# Fitting a minibinder to uracil-DNA glycosylase

This site on uracil-DNA glycosylase poses a mixed chemical problem. Exposed prolines, a leucine and tyrosines lie among serines, backbone groups and charged side chains, so a binder must cover nonpolar surface while leaving polar groups with partners. All structures and outcomes here are computed predictions, not laboratory measurements.

Target sequence: MTWKDIIENEQQKPYYGKLKEEIDKRYENSIVFPEKQNIFKAFSLTKFEDLKVVILGQDPYHGIGQAQGLSFSTPSNIKNPPSMVNILKEINDDLGKKSVCEDGDLTPWAKQGIMLLNTILTVEQGLAKSHHNLGWEIFTDNIIKYISDNKENVIFLLWGSPAISKTKLIDKNKHFILTAPHPSPLSVYRGFYGCKHFSKTNEILKKLNKEEIIW

Starting binder, 65 residues: QLLTPEAFNIFRLAVKAFRTNDMSGLSGDTRRKVRANLADPKMREYIKAVIAEAGNEAELKELDQ

Each variant edits the best design so far and is compared with it.

## The binder's central loop and its surroundings

What does alanine in place of Glu53 do?

Prediction: Computed binding goes down sharply. Glu53, in the loop between binder helices 3 and 4, lies against target Pro81, Pro82 and Ser83 and hydrogen-bonds to that serine's backbone and side chain. Alanine's methyl group cannot make these bonds, which may explain why no reliable bound arrangement emerges.

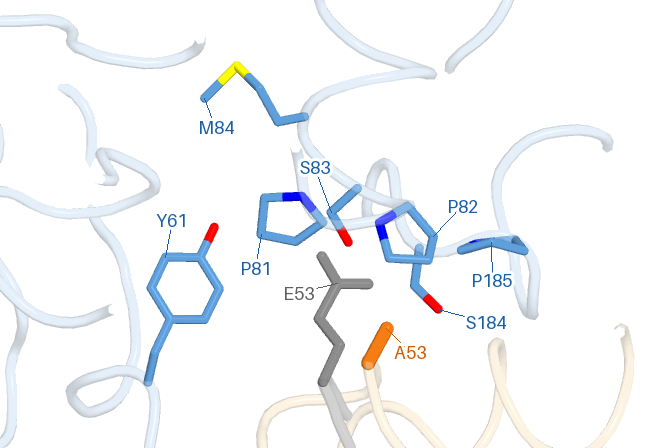
Alanine (orange) in place of Glu53 (gray), with target residues including Pro82 and Ser83 in blue. Only one of the repeated predictions is pictured each time, with dashes for its possible hydrogen bonds; a bond that most other predictions lack is treated as absent in the text.

What about aspartate in place of Glu62?

Prediction: Predicted affinity is about the same. In helix 4, Glu62 only grazes target Arg190, whereas aspartate forms a salt bridge with it. Competition from water may limit that pair's value. The starting design stays.

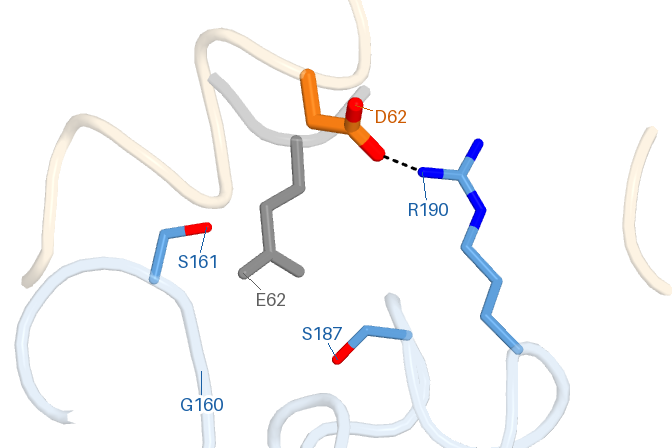
Aspartate in place of Glu62, near target Ser187 and Arg190.

What follows from methionine in place of Leu3 and proline in place of Ala54?

Prediction: The variant is far more likely to bind, by the model, and both edits carry forward. Met3, in the N-terminal loop, keeps leucine's contact with target Tyr189 and adds a backbone hydrogen bond. Where Ala54 only brushes target Leu186, Pro54 rests against target Asp59, Pro60 and Tyr61, and its ring may also stiffen the central loop. Either edit or both could account for the gain.

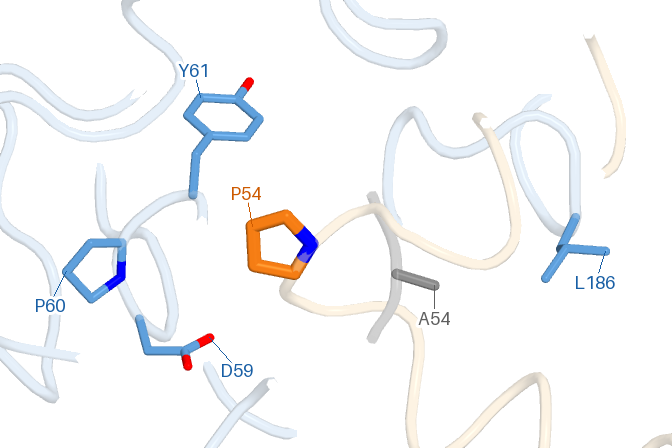
Proline in place of Ala54, with target Asp59, Pro60, Tyr61 and Leu186.

How do methionine in place of Arg12 and aspartate in place of Glu53 fare?

Prediction: Predicted affinity falls. Met12, in helix 1, touches target Leu186 but lacks arginine's hydrogen bond to its backbone. The shorter Asp53 keeps the bonds to target Ser83 but loses contact with target Pro82. These losses may outweigh the removal of a positive charge near target Arg190.

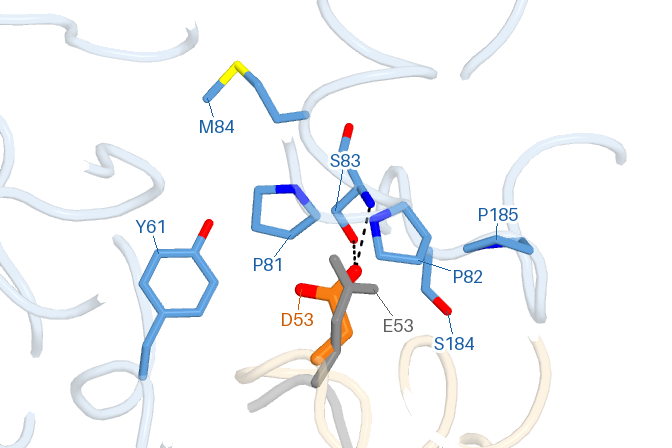
Aspartate in place of Glu53, beside target Pro82 and Ser83.

What happens with threonine in place of Gly55 and lysine in place of Glu59?

Prediction: Computed binding drops steeply, and the model cannot place the binder reliably. Glu59, in helix 4, contacts target Leu186 and Ser187 and forms a salt bridge with target Arg190, which lysine would be expected to repel. Gly55 scarcely meets the target, but a branched threonine could strain its loop. The effects cannot be separated.

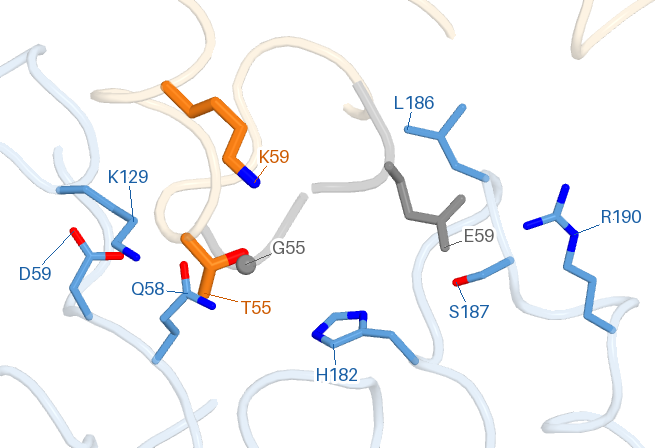
Threonine in place of Gly55 and lysine in place of Glu59, laid onto the earlier design's pose, near target Asp59, His182, Leu186 and Arg190.

## The rim and outlying loops

Does leucine in place of Met23 matter?

Prediction: Computed binding hardly moves. Neither side chain makes lasting contact with the target from this loop, and Met23 stays.

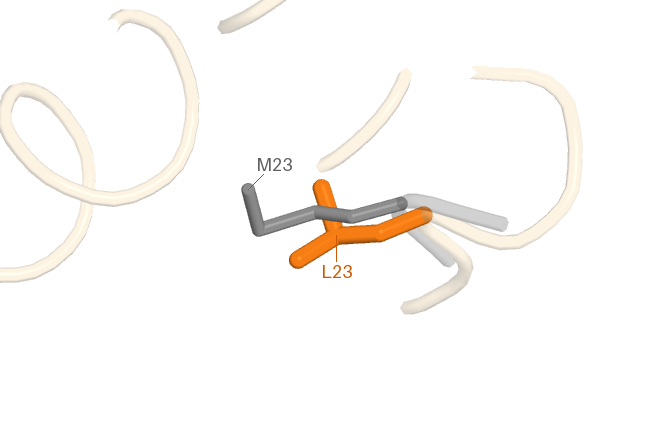
Leucine in place of Met23, with no target residue close enough to draw.

What about proline in place of Leu2 and serine in place of Glu57?

Prediction: The variant is about as likely to bind, by the model, and is not kept. Leu2's contact with target Lys89 gives way to a faint touch on target Tyr189. In helix 4, Ser57 removes a negative charge near target Asp59 but largely loses contact with target Lys129. These effects may be small or may cancel.

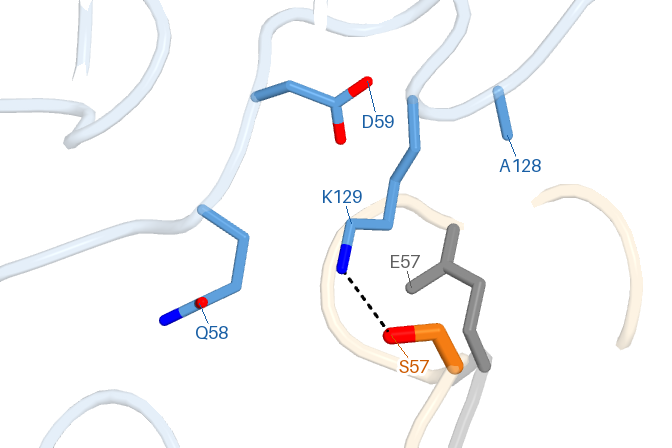
Serine in place of Glu57, near target Asp59 and Lys129.

## Around the target's Pro82, Pro185 and Leu186

What comes of leucine in place of Val15 and glutamine in place of Glu53?

Prediction: Predicted affinity falls a long way. Though larger than valine, Leu15 in helix 1 barely reaches target Leu186, and binder Arg12 loses its hydrogen bond there. Gln53 retains glutamate's contacts with target Pro82 and Ser83. A poorer fit of helix 1, weaker hydrogen bonds from a neutral amide, or both could be responsible.

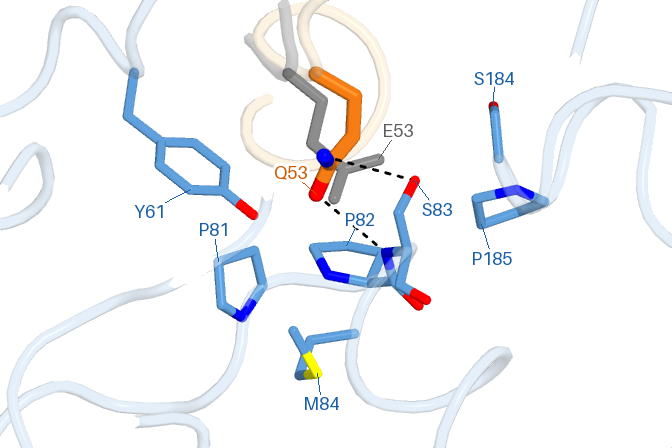
Glutamine in place of Glu53, beside target Pro82 and Ser83.

How does valine in place of Phe8 fare?

Prediction: Computed binding is essentially level. Phe8, in helix 1, spans target Leu186, Ser187, Tyr189 and Arg190, while valine reaches only the tyrosine. The contacts do not explain why so little changes. Phe8 stays.

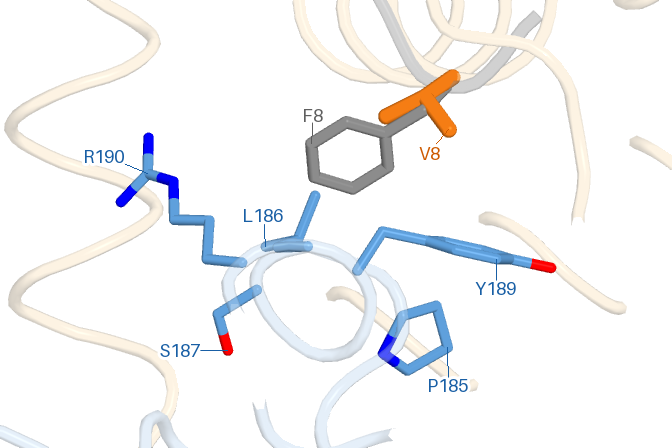
Valine in place of Phe8, with target Leu186, Ser187, Tyr189 and Arg190.

What do tyrosine in place of Phe11 and aspartate in place of Glu62 do?

Prediction: The variant is less likely to bind, by the model. Either ring at position 11 in helix 1 meets target Pro185, and either acid at 62 now pairs with target Arg190. However, binder Glu59 loses its salt bridge, and binder Asn56 leaves target Leu186. Since Asp62 makes little difference in the starting design, the added hydroxyl is a plausible but unproven cause.

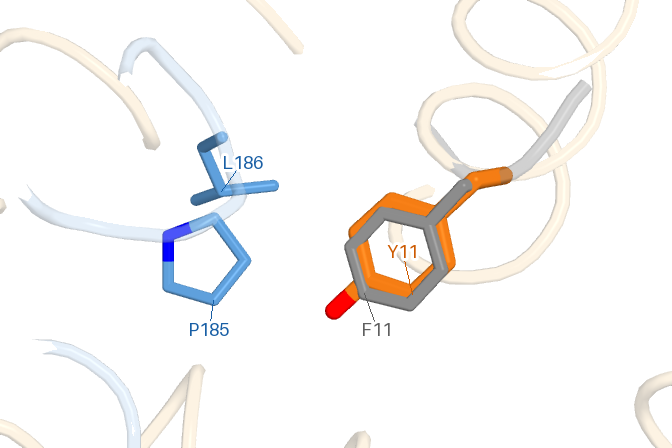
Tyrosine in place of Phe11, beside target Pro185 and Leu186.

What about tyrosine in place of Arg12 and asparagine in place of Tyr46?

Prediction: Computed binding goes far down. Tyr12 touches target Leu186 and hydrogen-bonds to target Arg190, but arginine's bond to the target backbone is gone, as is binder Glu59's salt bridge. In helix 3, small, polar Asn46 gives up tyrosine's cover of target Pro82 and Pro185. Aromatic rings suit proline surfaces, so this loss may contribute too.

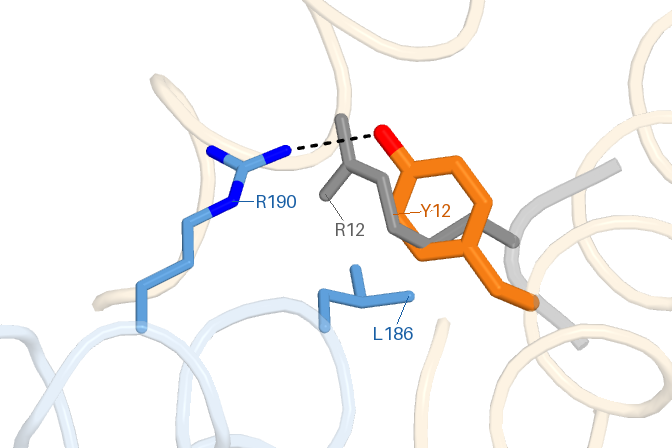
Tyrosine in place of Arg12, with target Leu186 and Arg190.

What follows from alanine in place of Pro54 and aspartate in place of Asn56?

Prediction: Predicted affinity falls. Ala54 surrenders proline's contacts with target Asp59, Pro60 and Tyr61. Asp56, in helix 4, loses asparagine's hydrogen bond to target Ser184 and its contact with target Leu186. This fits a useful role for Pro54 without isolating it.

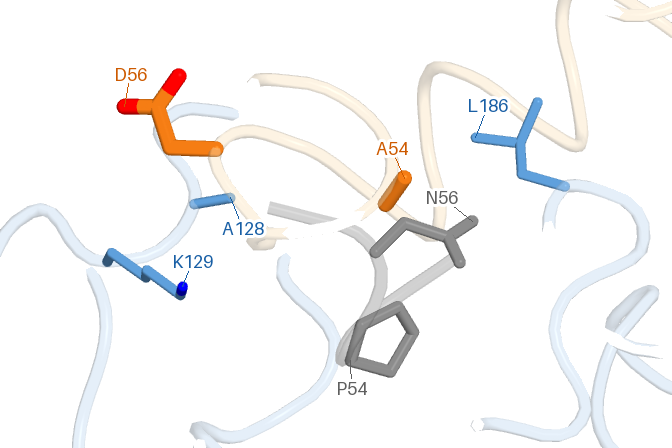
Alanine in place of Pro54 and aspartate in place of Asn56, with the old binder laid onto the new pose, near target Ala128, Lys129 and Leu186.

How do phenylalanine in place of Tyr46 and isoleucine in place of Ala52 fare?

Prediction: Predicted affinity holds roughly steady, and neither edit is kept. Phe46 still covers target Pro82 and Pro185, suggesting that the hydroxyl is dispensable. Position 52, also in helix 3, bonds to target His62 through its backbone with either side chain.

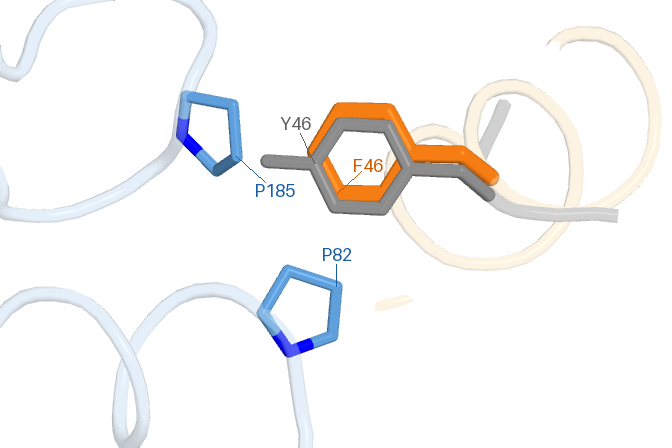
Phenylalanine in place of Tyr46, beside target Pro82 and Pro185.

## The face around the target's Tyr189 and Leu186

What happens with valine in place of Gln1 and methionine in place of Ala49?

Prediction: Computed binding is little changed, and neither edit carries forward. Val1 loses glutamine's backbone hydrogen bond to target Tyr189, perhaps a minor loss at a chain end. Met49, in helix 3, meets target Pro82 as alanine does.

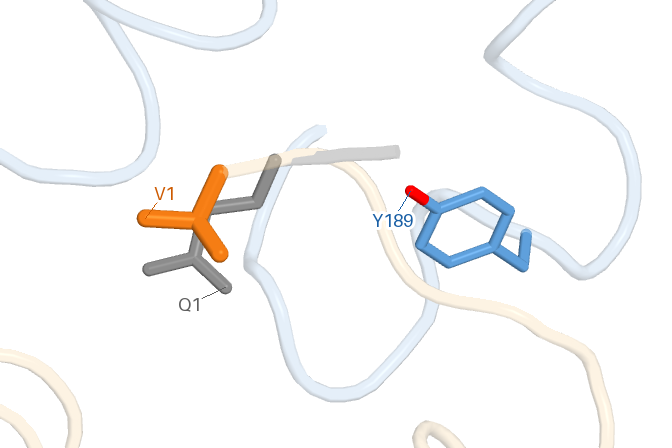
Valine in place of Gln1, near target Tyr189.

What about tryptophan in place of Phe8 and serine in place of Asp22?

Prediction: Predicted affinity rises, and this becomes the best design so far. Trp8 keeps phenylalanine's contacts and adds a hydrogen bond to the backbone of target Pro185. Neither phenylalanine nor valine has a side-chain donor, so that bond may matter more than bulk. Loop position 22 has no stable target contact before or after, but an indirect contribution remains possible.

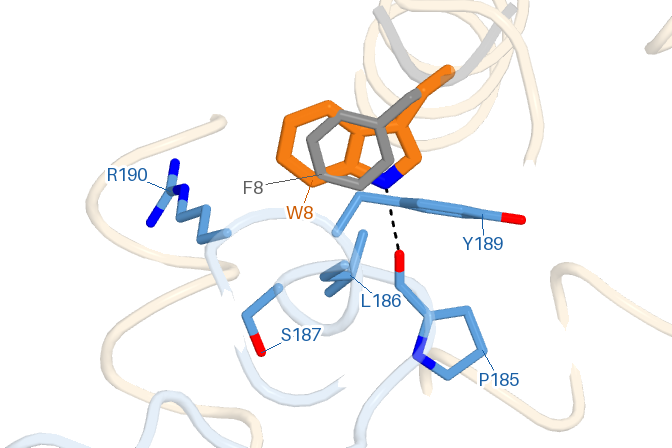
Tryptophan in place of Phe8, with target Pro185, Leu186, Tyr189 and Arg190.

What does tyrosine in place of Leu60 do?

Prediction: Computed binding goes up, and the edit is kept. Both side chains contact target Leu186 from helix 4. With tyrosine, binder Phe11 and Arg12 also settle against that leucine, and binder Glu59 regains contact with target Ser187. The larger ring may help its neighbours fit more closely.

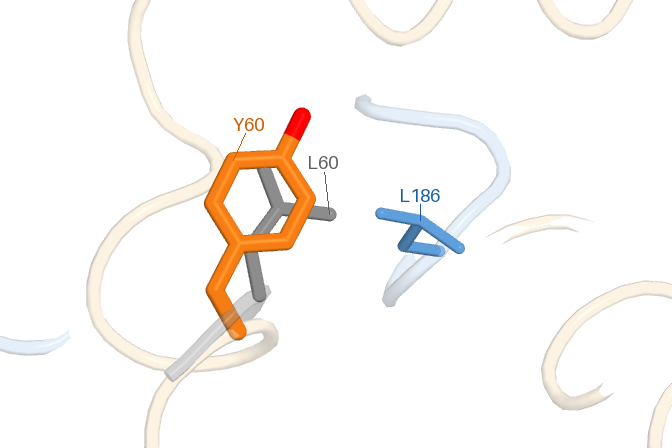
Tyrosine in place of Leu60, beside target Leu186.

## The whole interface

The best design overall carries Met3, Trp8, Ser22, Pro54 and Tyr60, and is far more likely to bind than the start, by the model.

Final sequence: QLMTPEAWNIFRLAVKAFRTNSMSGLSGDTRRKVRANLADPKMREYIKAVIAEPGNEAEYKELDQ

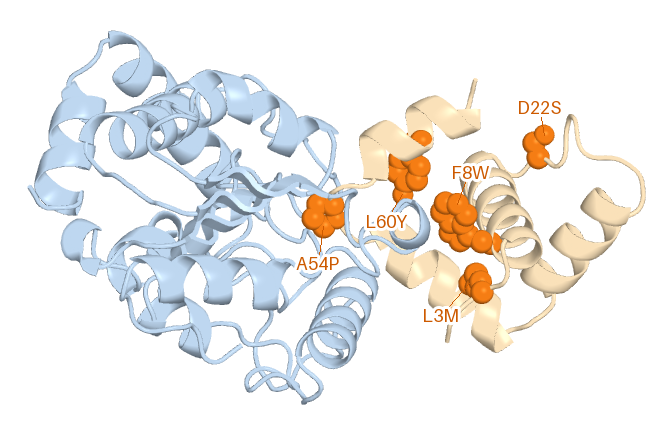
The final complex, with the target pale blue, the binder pale orange and side chains that differ from the start as orange spheres.

The predictions favor a largely nonpolar cover over target Pro82, Pro185 and Leu186, built from binder Phe11, Val15, Val50, Tyr60 and an aromatic ring at 46. They favor tryptophan at 8, offering both a ring and a hydrogen-bond donor, and the combination of Met3 against target Tyr189 with Pro54 against target Tyr61.

Among polar contacts, they favor binder Glu53 at target Ser83, the clearest single requirement. Paired edits lend less direct support to Arg12 at the backbone of target Leu186, Asn56 at target Ser184 and Glu59 beside target Arg190. Binder positions 1, 2, 23, 49, 52 and 57 tolerate the replacements tried.

The predictions argue against cutting back Glu53. With less certainty about the individual edits, they also disfavor neutralizing it, reversing the charge at 59, replacing Gly55 with a branched residue, enlarging Val15, adding a hydroxyl at 11 or removing the ring at 46.